# Reading a nanobody interface with a DUF5655 protein

The starting design is a 125-residue nanobody, modelled against a DUF5655 domain-containing protein from Paracoccaceae.

Starting design: DVQLVESGGGLVNPGGSLRLSCAASGRLTRRTIMGWFRQAPGKEREFVVAISRGGDTKDAVSLEGRFTISRDNAKNTVYLQINSLRPEDTAVYYCASRLNEELEISFGPEYYEYWGQGTLVTVSS

Target: MKIADLRDEIVAAEAKAAFDVLVDGFAALAGFSVQAHEQGFLNSLRIRRGDDFCFAAIPNDEWVLAYIRRPELRRGQLTPESVMAAFPEARLNNKGEIILRIRDAATAARWLEMIRAVA

A model of the two together, with the target as the first chain:
């Protein structure tokens, strides 16, 4: 599955732009890899720091659902408190991972800036 | 918003088969997951089976493959084929929908946002 196929799952132009910002931004970070992944009920953008699956993005019609996964949280640089202070709409899911619905490129850029600061 | 209407419930003999329908309307997206749940008297509502708009399916292991979900995207309808019916399959069957917002999707009823009113299946004992 190609990254372009994930992008095509998005309907809203603003959310497509957010997706492009996330792809380009993560790809520009040293030591990070970005891959489209096809699995079962879900296609996702998977972002690895080395071998660790640390971030994800799930395309939706009107937003991109961004993830900070447990391996990244275990680094201790991003916490639910710090992320929710910067992004009040961010939530913890049932698995202790941080999720945010990102609807536009400006929010995606802010998300990446936070991540780049601790990369 | 999504509206869901189940049909096809009724009284059946053990060993028989039944097909339930769930007509969906409203705001359906590529990320919409449709599912079937059931609730027997005195029991909690339990997961039966789910399907994505792309046709990926998941069923409850305890049901031994007797329950098959399918879809007709042109009609926005999902179907539940129930084979080899047993008295313990007697329950109200509910159609439900959710957006897939989990990287590792969970199928419990707490994750589903919209629900139909249910259709009763009675298997004679």
């Amino acid at each position: 599955m190609k990254i372009a196929d994930l992008r095509d799952e998005i309907v809203a132009a603003e959310a497509k732009a957010a997706f492009d910002v996330l792809v380009d931004g993560f790809a520009a970070l040293a030591g990070f890899s970005v891959q489209a992944h096809e699995q079962g009920f879900l296609n996702s953008l998977r972002i690895r720091r080395g071998d660790d699956f640390c971030f994800a993005a799930i395309p939706n019609d009107e937003w991109v659902l961004a993830y900070i996964r447990r391996p990244e949280l275990r680094r201790g640089q991003l916490t639910p408190e710090s992320v929710m202070a910067a992004f009040p709409e961010a939530r913890l899911n049932n698995k202790g991972e941080i999720i945010l619905r990102i609807r536009d490129a400006a929010t995606a850029a802010r998300w990446l800036e936070m991540i780049r600061a601790v990369a | 918003d999504v509206q869901l209407v189940e049909s096809g419930g009724g009284l059946v003999n053990p060993g028989g088969s039944l097909r339930l329908s769930c007509a969906a309307s409203g705001r359906l997206t590529r990320r919409t997951i449709m599912g079937w749940f059931r609730q027997a008297p005195g029991k909690e509502r339990e997961f039966v089976v789910a399907i994505s708009r792309g046709g990926d399916t998941k069923d409850a292991v305890s049901l031994e493959g007797r329950f098959t979900i399918s879809r007709d995207n042109a009609k926005n309808t999902v179907y539940l084929q129930i084979n080899s019916l047993r008295p313990e399959d007697t329950a109200v069957y509910y159609c439900a929908s959710r957006l897939n917002e989990e990287l590792e999707i969970s199928f419990g009823p707490e994750y589903y946002e919209y629900w139909g009113q249910g259709t009763l299946v009675t298997v004679s004992s």

Every structure and outcome here comes from computation, with nothing measured at the bench. Numbering runs sequentially along each chain rather than by an antibody scheme.

The binder's CDR1 lies against target E9 and P59 to D61. Binder residues from all three CDRs gather around F41, on a target loop. CDR3 also stretches across the target's strands, reaching I58, Y67 and R101. Each mutant is built on, and compared with, the best design so far, which we call the template.

## L to N at position 99

Binder L99, in CDR3, rests against target W63. Is the N mutant predicted to bind better than the template, worse, or the same?

Result: Worse. N99 makes no steady contact, probably because a small polar amide is a poorer partner for the indole ring.

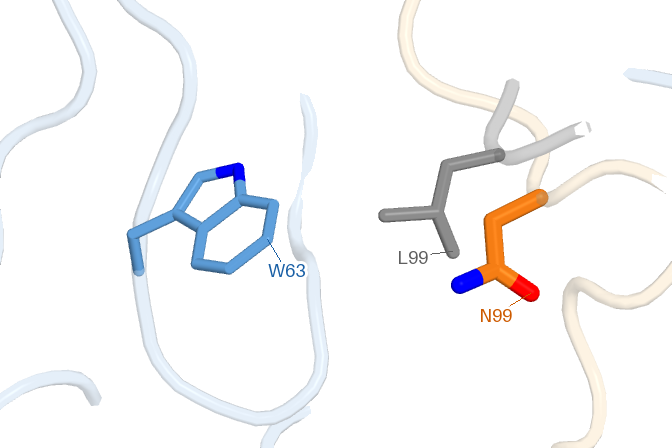
L to N at position 99 near target W63, with the old side chain gray, the new one orange and target residues blue. These views use one predicted model apiece and draw its polar contacts as dashes; the description keeps to bonds found in a majority of the models.

## E to N at position 101

Binder E101 forms a salt bridge with target R101, touches L65 and makes a backbone hydrogen bond to Y67. What happens if we go with N?

Result: Predicted binding weakens. N101 only grazes target N60, L65 and Y67, and some packing elsewhere disappears. A shorter, neutral side chain presumably cannot replace the salt bridge.

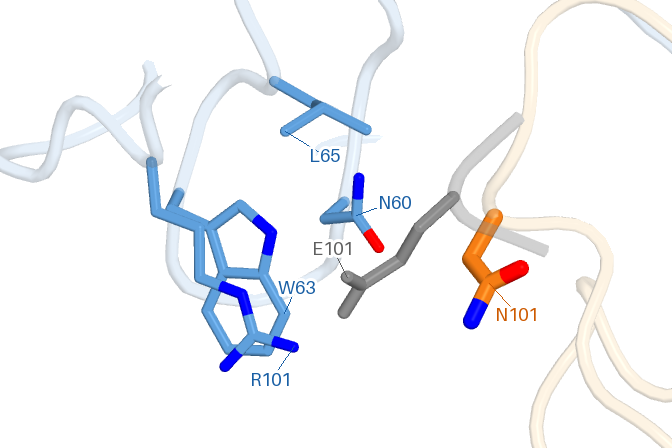
E to N at position 101, with target N60, W63, L65 and R101.

## E to K at position 102

Binder E102 only brushes target L42, I58 and Y67. Does K improve modelled binding?

Result: No, it makes it worse. The mutant cannot be placed reliably on the target. A positive charge may be unwelcome at a site that includes target R69 and K95.

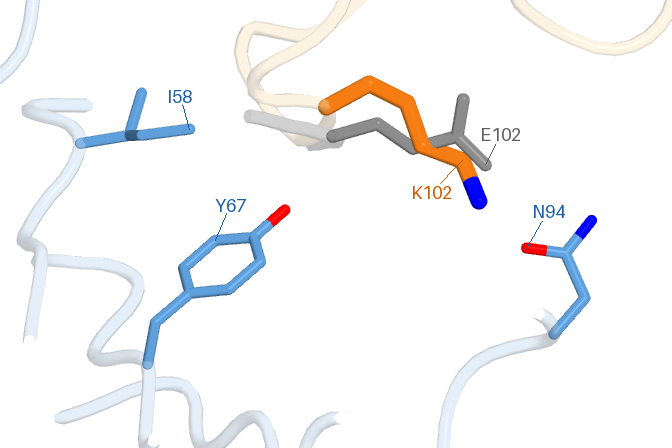
E to K at position 102, with target I58, Y67 and N94.

## I to L at position 51

Binder I51, in CDR2, scarcely reaches target F41. Should we expect the L mutant to be a stronger binder than the template, or a weaker one?

Result: Neither; it is predicted to bind equivalently. L51 is just as peripheral, which may explain the tolerance, although binder T29 loses contact with target D61. The template stays.

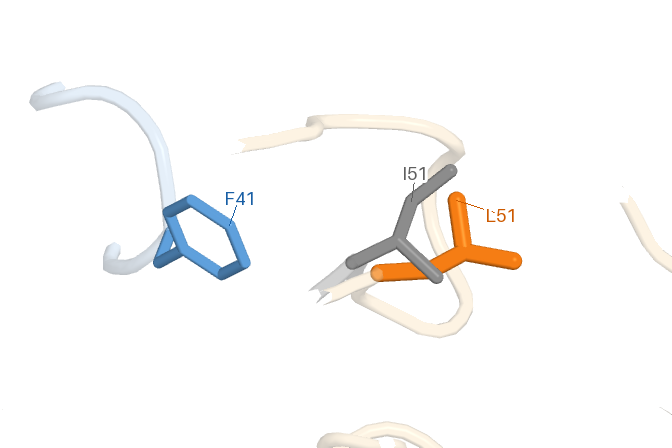
I to L at position 51, with target F41.

## L to D at position 103

Binder L103 nestles among target L42, F53, A56, I58, Y67 and R69, with a backbone hydrogen bond to Y67. Is D better, worse, or the same for predicted binding?

Result: Worse. No dependable binding arrangement emerges. Burying a carboxylate in this largely hydrophobic pocket is probably costly.

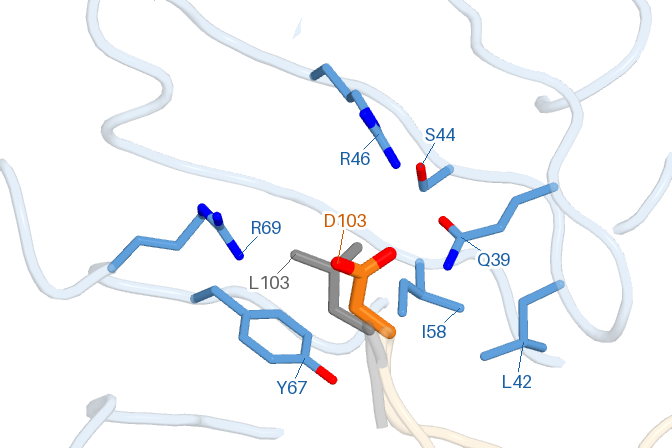
L to D at position 103, with target residues including L42, I58, Y67 and R69.

## N to E at position 100

Binder N100 hydrogen-bonds to the backbone of target F41. What happens with E here?

Result: Computed binding gets weaker, and the nanobody's placement becomes uncertain. A charge may sit poorly beside the target's nonpolar F41 and L42.

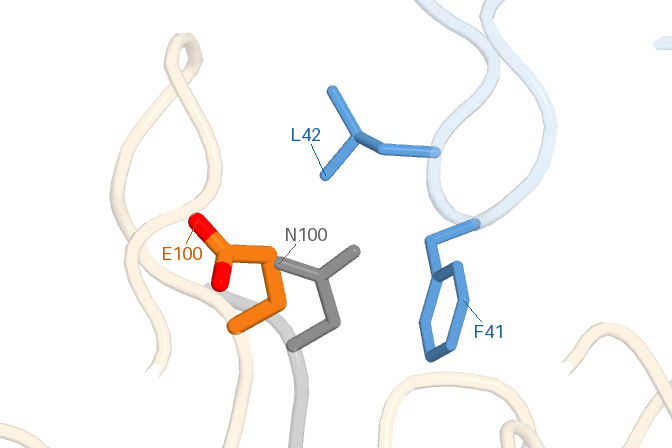
N to E at position 100, with target F41 and L42.

## E to N at position 104

Binder E104 makes a backbone hydrogen bond to target K95. Does N improve predicted binding?

Result: No, it worsens it. N104 hardly meets target K95. Binder R27 and R31 gain salt bridges to target D61, but some packing against target F41, W63 and L65 goes. The negative charge may help position CDR3 near the lysine.

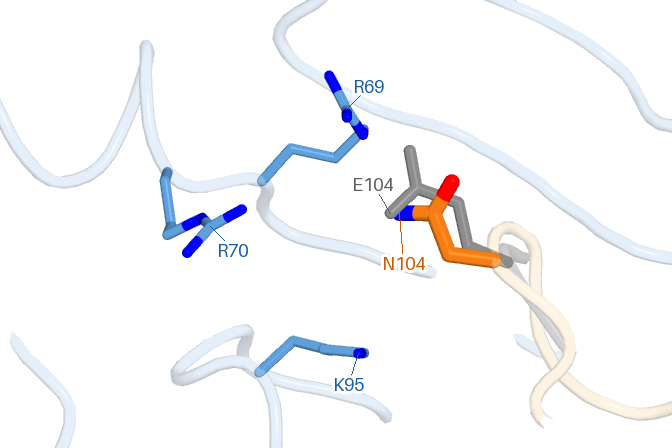
E to N at position 104, with target R69, R70 and K95.

## D to Y at position 56

Binder D56, in CDR2, lies against target G40 and F41. Is the Y mutant modelled as a stronger binder or a weaker one?

Result: Neither; it is about equal, so the template stays. Y56 touches the same residues, and binder N100 gains contact with target L42. Position 56 seems to accept quite different side chains.

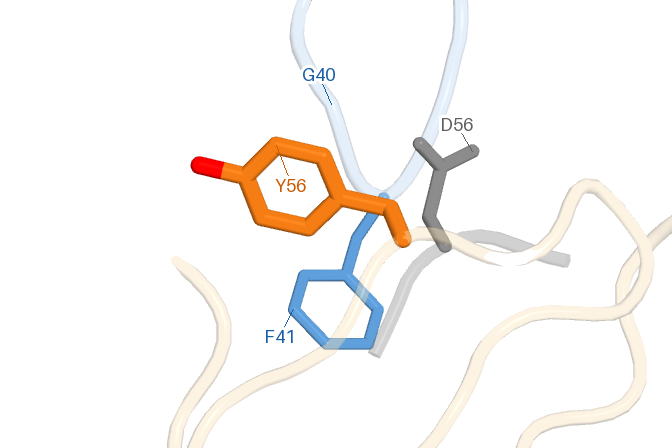
D to Y at position 56, with target G40 and F41.

## F to G at position 107

Binder F107, in CDR3, leans on target F41. Is the G mutant predicted to bind better, worse, or the same?

Result: Far worse, with no convincing model of the complex. Glycine removes the ring and adds flexibility, so both packing and loop shape may suffer.

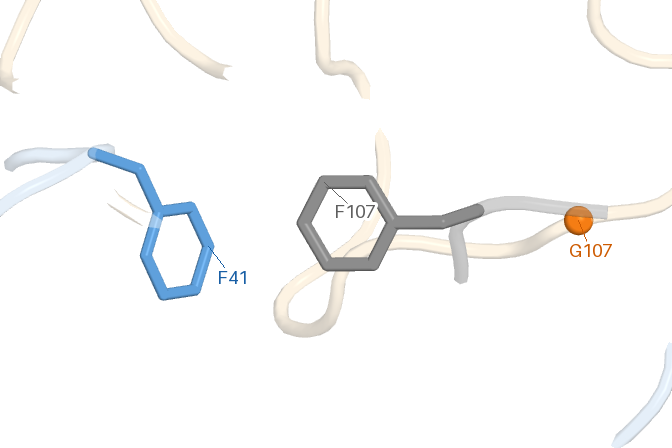
F to G at position 107, with target F41.

## G to Q at position 54

Binder G54, in CDR2, has no steady contact with the target. What happens if we put Q there?

Result: Predicted binding improves, and this mutant becomes the template. Q54 has no steady partner either, but binder D56 gains a hydrogen bond to the backbone of target F41. The benefit may be indirect, through the shape of CDR2.

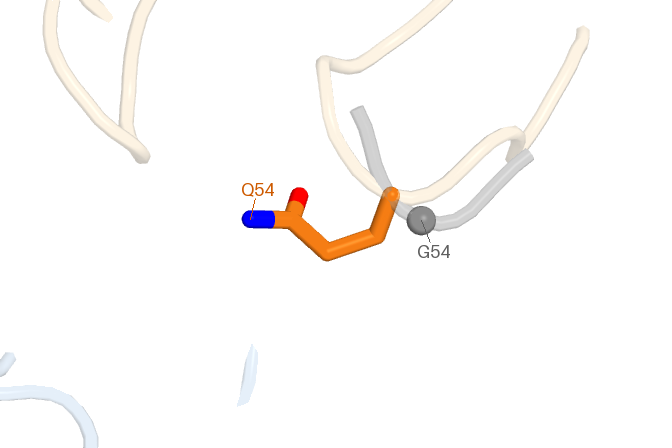
G to Q at position 54, with no target residue close enough to draw.

## L to F at position 103

In this template, binder L103 sits against target F53, A56, I58, Y67 and R69, with backbone hydrogen bonds to Q39 and Y67. Does F improve computed binding?

Result: No, it is roughly neutral, and L stays. The ring adds contact with target L42 and S44, but those hydrogen bonds vanish, as do those from binder D56 and E104. Gains and losses plausibly cancel.

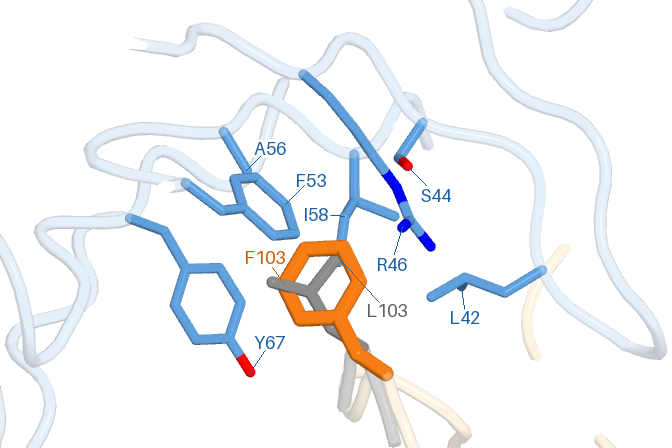
L to F at position 103, with target residues including L42, S44, F53 and Y67.

## E to W at position 101

Binder E101 now hydrogen-bonds to target W63, alongside its contacts with target L65, Y67 and R101. Should we expect a stronger binder with W, or a weaker one?

Result: A far weaker one in the prediction, with no reliable placement. Tryptophan cannot form the salt bridge, and its bulk probably crowds the site.

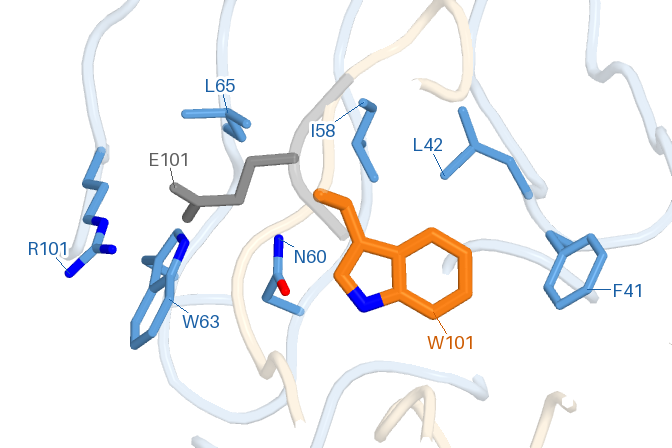
E to W at position 101, with target residues including N60, W63, L65 and R101.

## R to L at position 30

Binder R30, in CDR1, touches the target's helical residue E9 and hydrogen-bonds to its backbone. Is L better, worse, or the same for modelled binding?

Result: Better, so L30 joins Q54 in the template. L30 still touches target E9 and makes backbone hydrogen bonds to N60 and D61. Binder E104 gains a salt bridge with target K95, while binder N100 and L103 lose their hydrogen bonds to target F41 and Y67, respectively. The smaller side chain may let CDR1 settle closer.

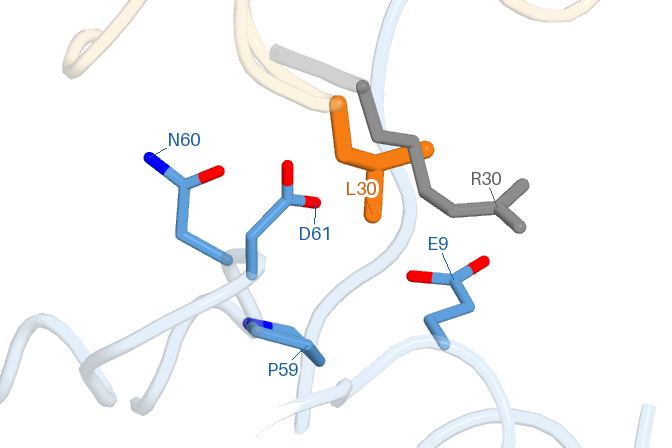
R to L at position 30, with target E9, P59, N60 and D61.

## L to F at position 103, alongside L30

Binder L103 now contacts target F53, A56, I58 and Y67, with a backbone hydrogen bond to Q39. Does F improve predicted binding in this setting?

Result: No, it is again about neutral, and L stays. F103 keeps those contacts and adds target L42, S44 and R69. Binder N100 regains its hydrogen bond, but losses include binder E101's salt bridge to target R91. The pocket appears to accept a larger hydrophobe without rewarding it.

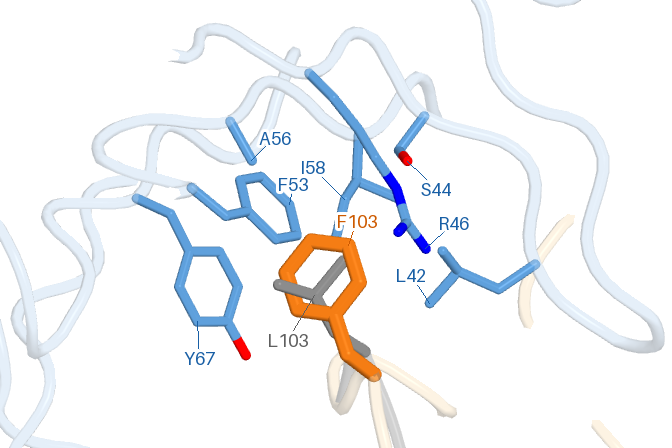
L to F at position 103, with target residues including L42, F53, I58 and Y67.

## N to V at position 100

Binder N100 now only skims target F41 and L42. Is the V mutant predicted to be a stronger binder than the template, or a weaker one?

Result: A stronger one, and V100 is carried forward. It only grazes target L42 and L65, so its own contacts explain little. Elsewhere, binder L30 packs against target N60, binder R53 forms a salt bridge with target D61, and binder E101 gains a backbone hydrogen bond to target N93. Binder L99 loses its packing and E104 its salt bridge. Valine may suit the nonpolar surroundings or favor a useful CDR3 shape.

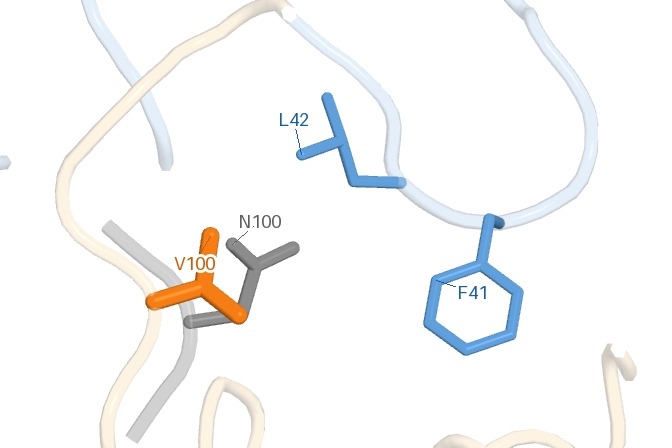
N to V at position 100, with target F41 and L42.

## The resulting design and what the target wants

The best design overall is: DVQLVESGGGLVNPGGSLRLSCAASGRLTLRTIMGWFRQAPGKEREFVVAISRQGDTKDAVSLEGRFTISRDNAKNTVYLQINSLRPEDTAVYYCASRLVEELEISFGPEYYEYWGQGTLVTVSS

It carries three substitutions: R to L at position 30, G to Q at position 54 and N to V at position 100. Its predicted binding is far better than the starting design's, and its interface is confidently modelled. In this complex, binder Q54 hydrogen-bonds to target E9.

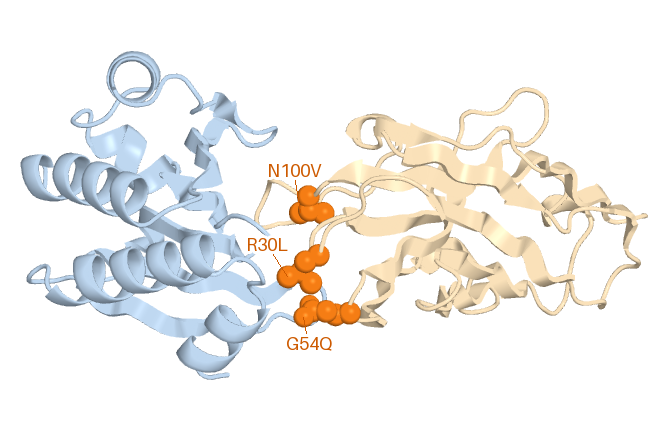
The whole final complex, with the target pale blue, the binder pale orange and side chains that differ from the start as orange spheres.

The predictions favor a binder anchored through CDR3. They call for glutamate at position 101 to pair with target R91 and R101, leucine or phenylalanine at 103 for the pocket around target F53, I58 and Y67, and phenylalanine at 107 against target F41. Around these anchors, they favor binder L30, Q54, L99 and V100, and keeping E102 and E104. Binder positions 51 and 56 tolerate the substitutions tried.

The predictions argue against putting an acid at binder position 100 or 103, reversing the charge at 102, or using asparagine at 99, 101 or 104. Above all, they warn against replacing the binder's E101 with a bulky aromatic or stripping its F107 down to glycine.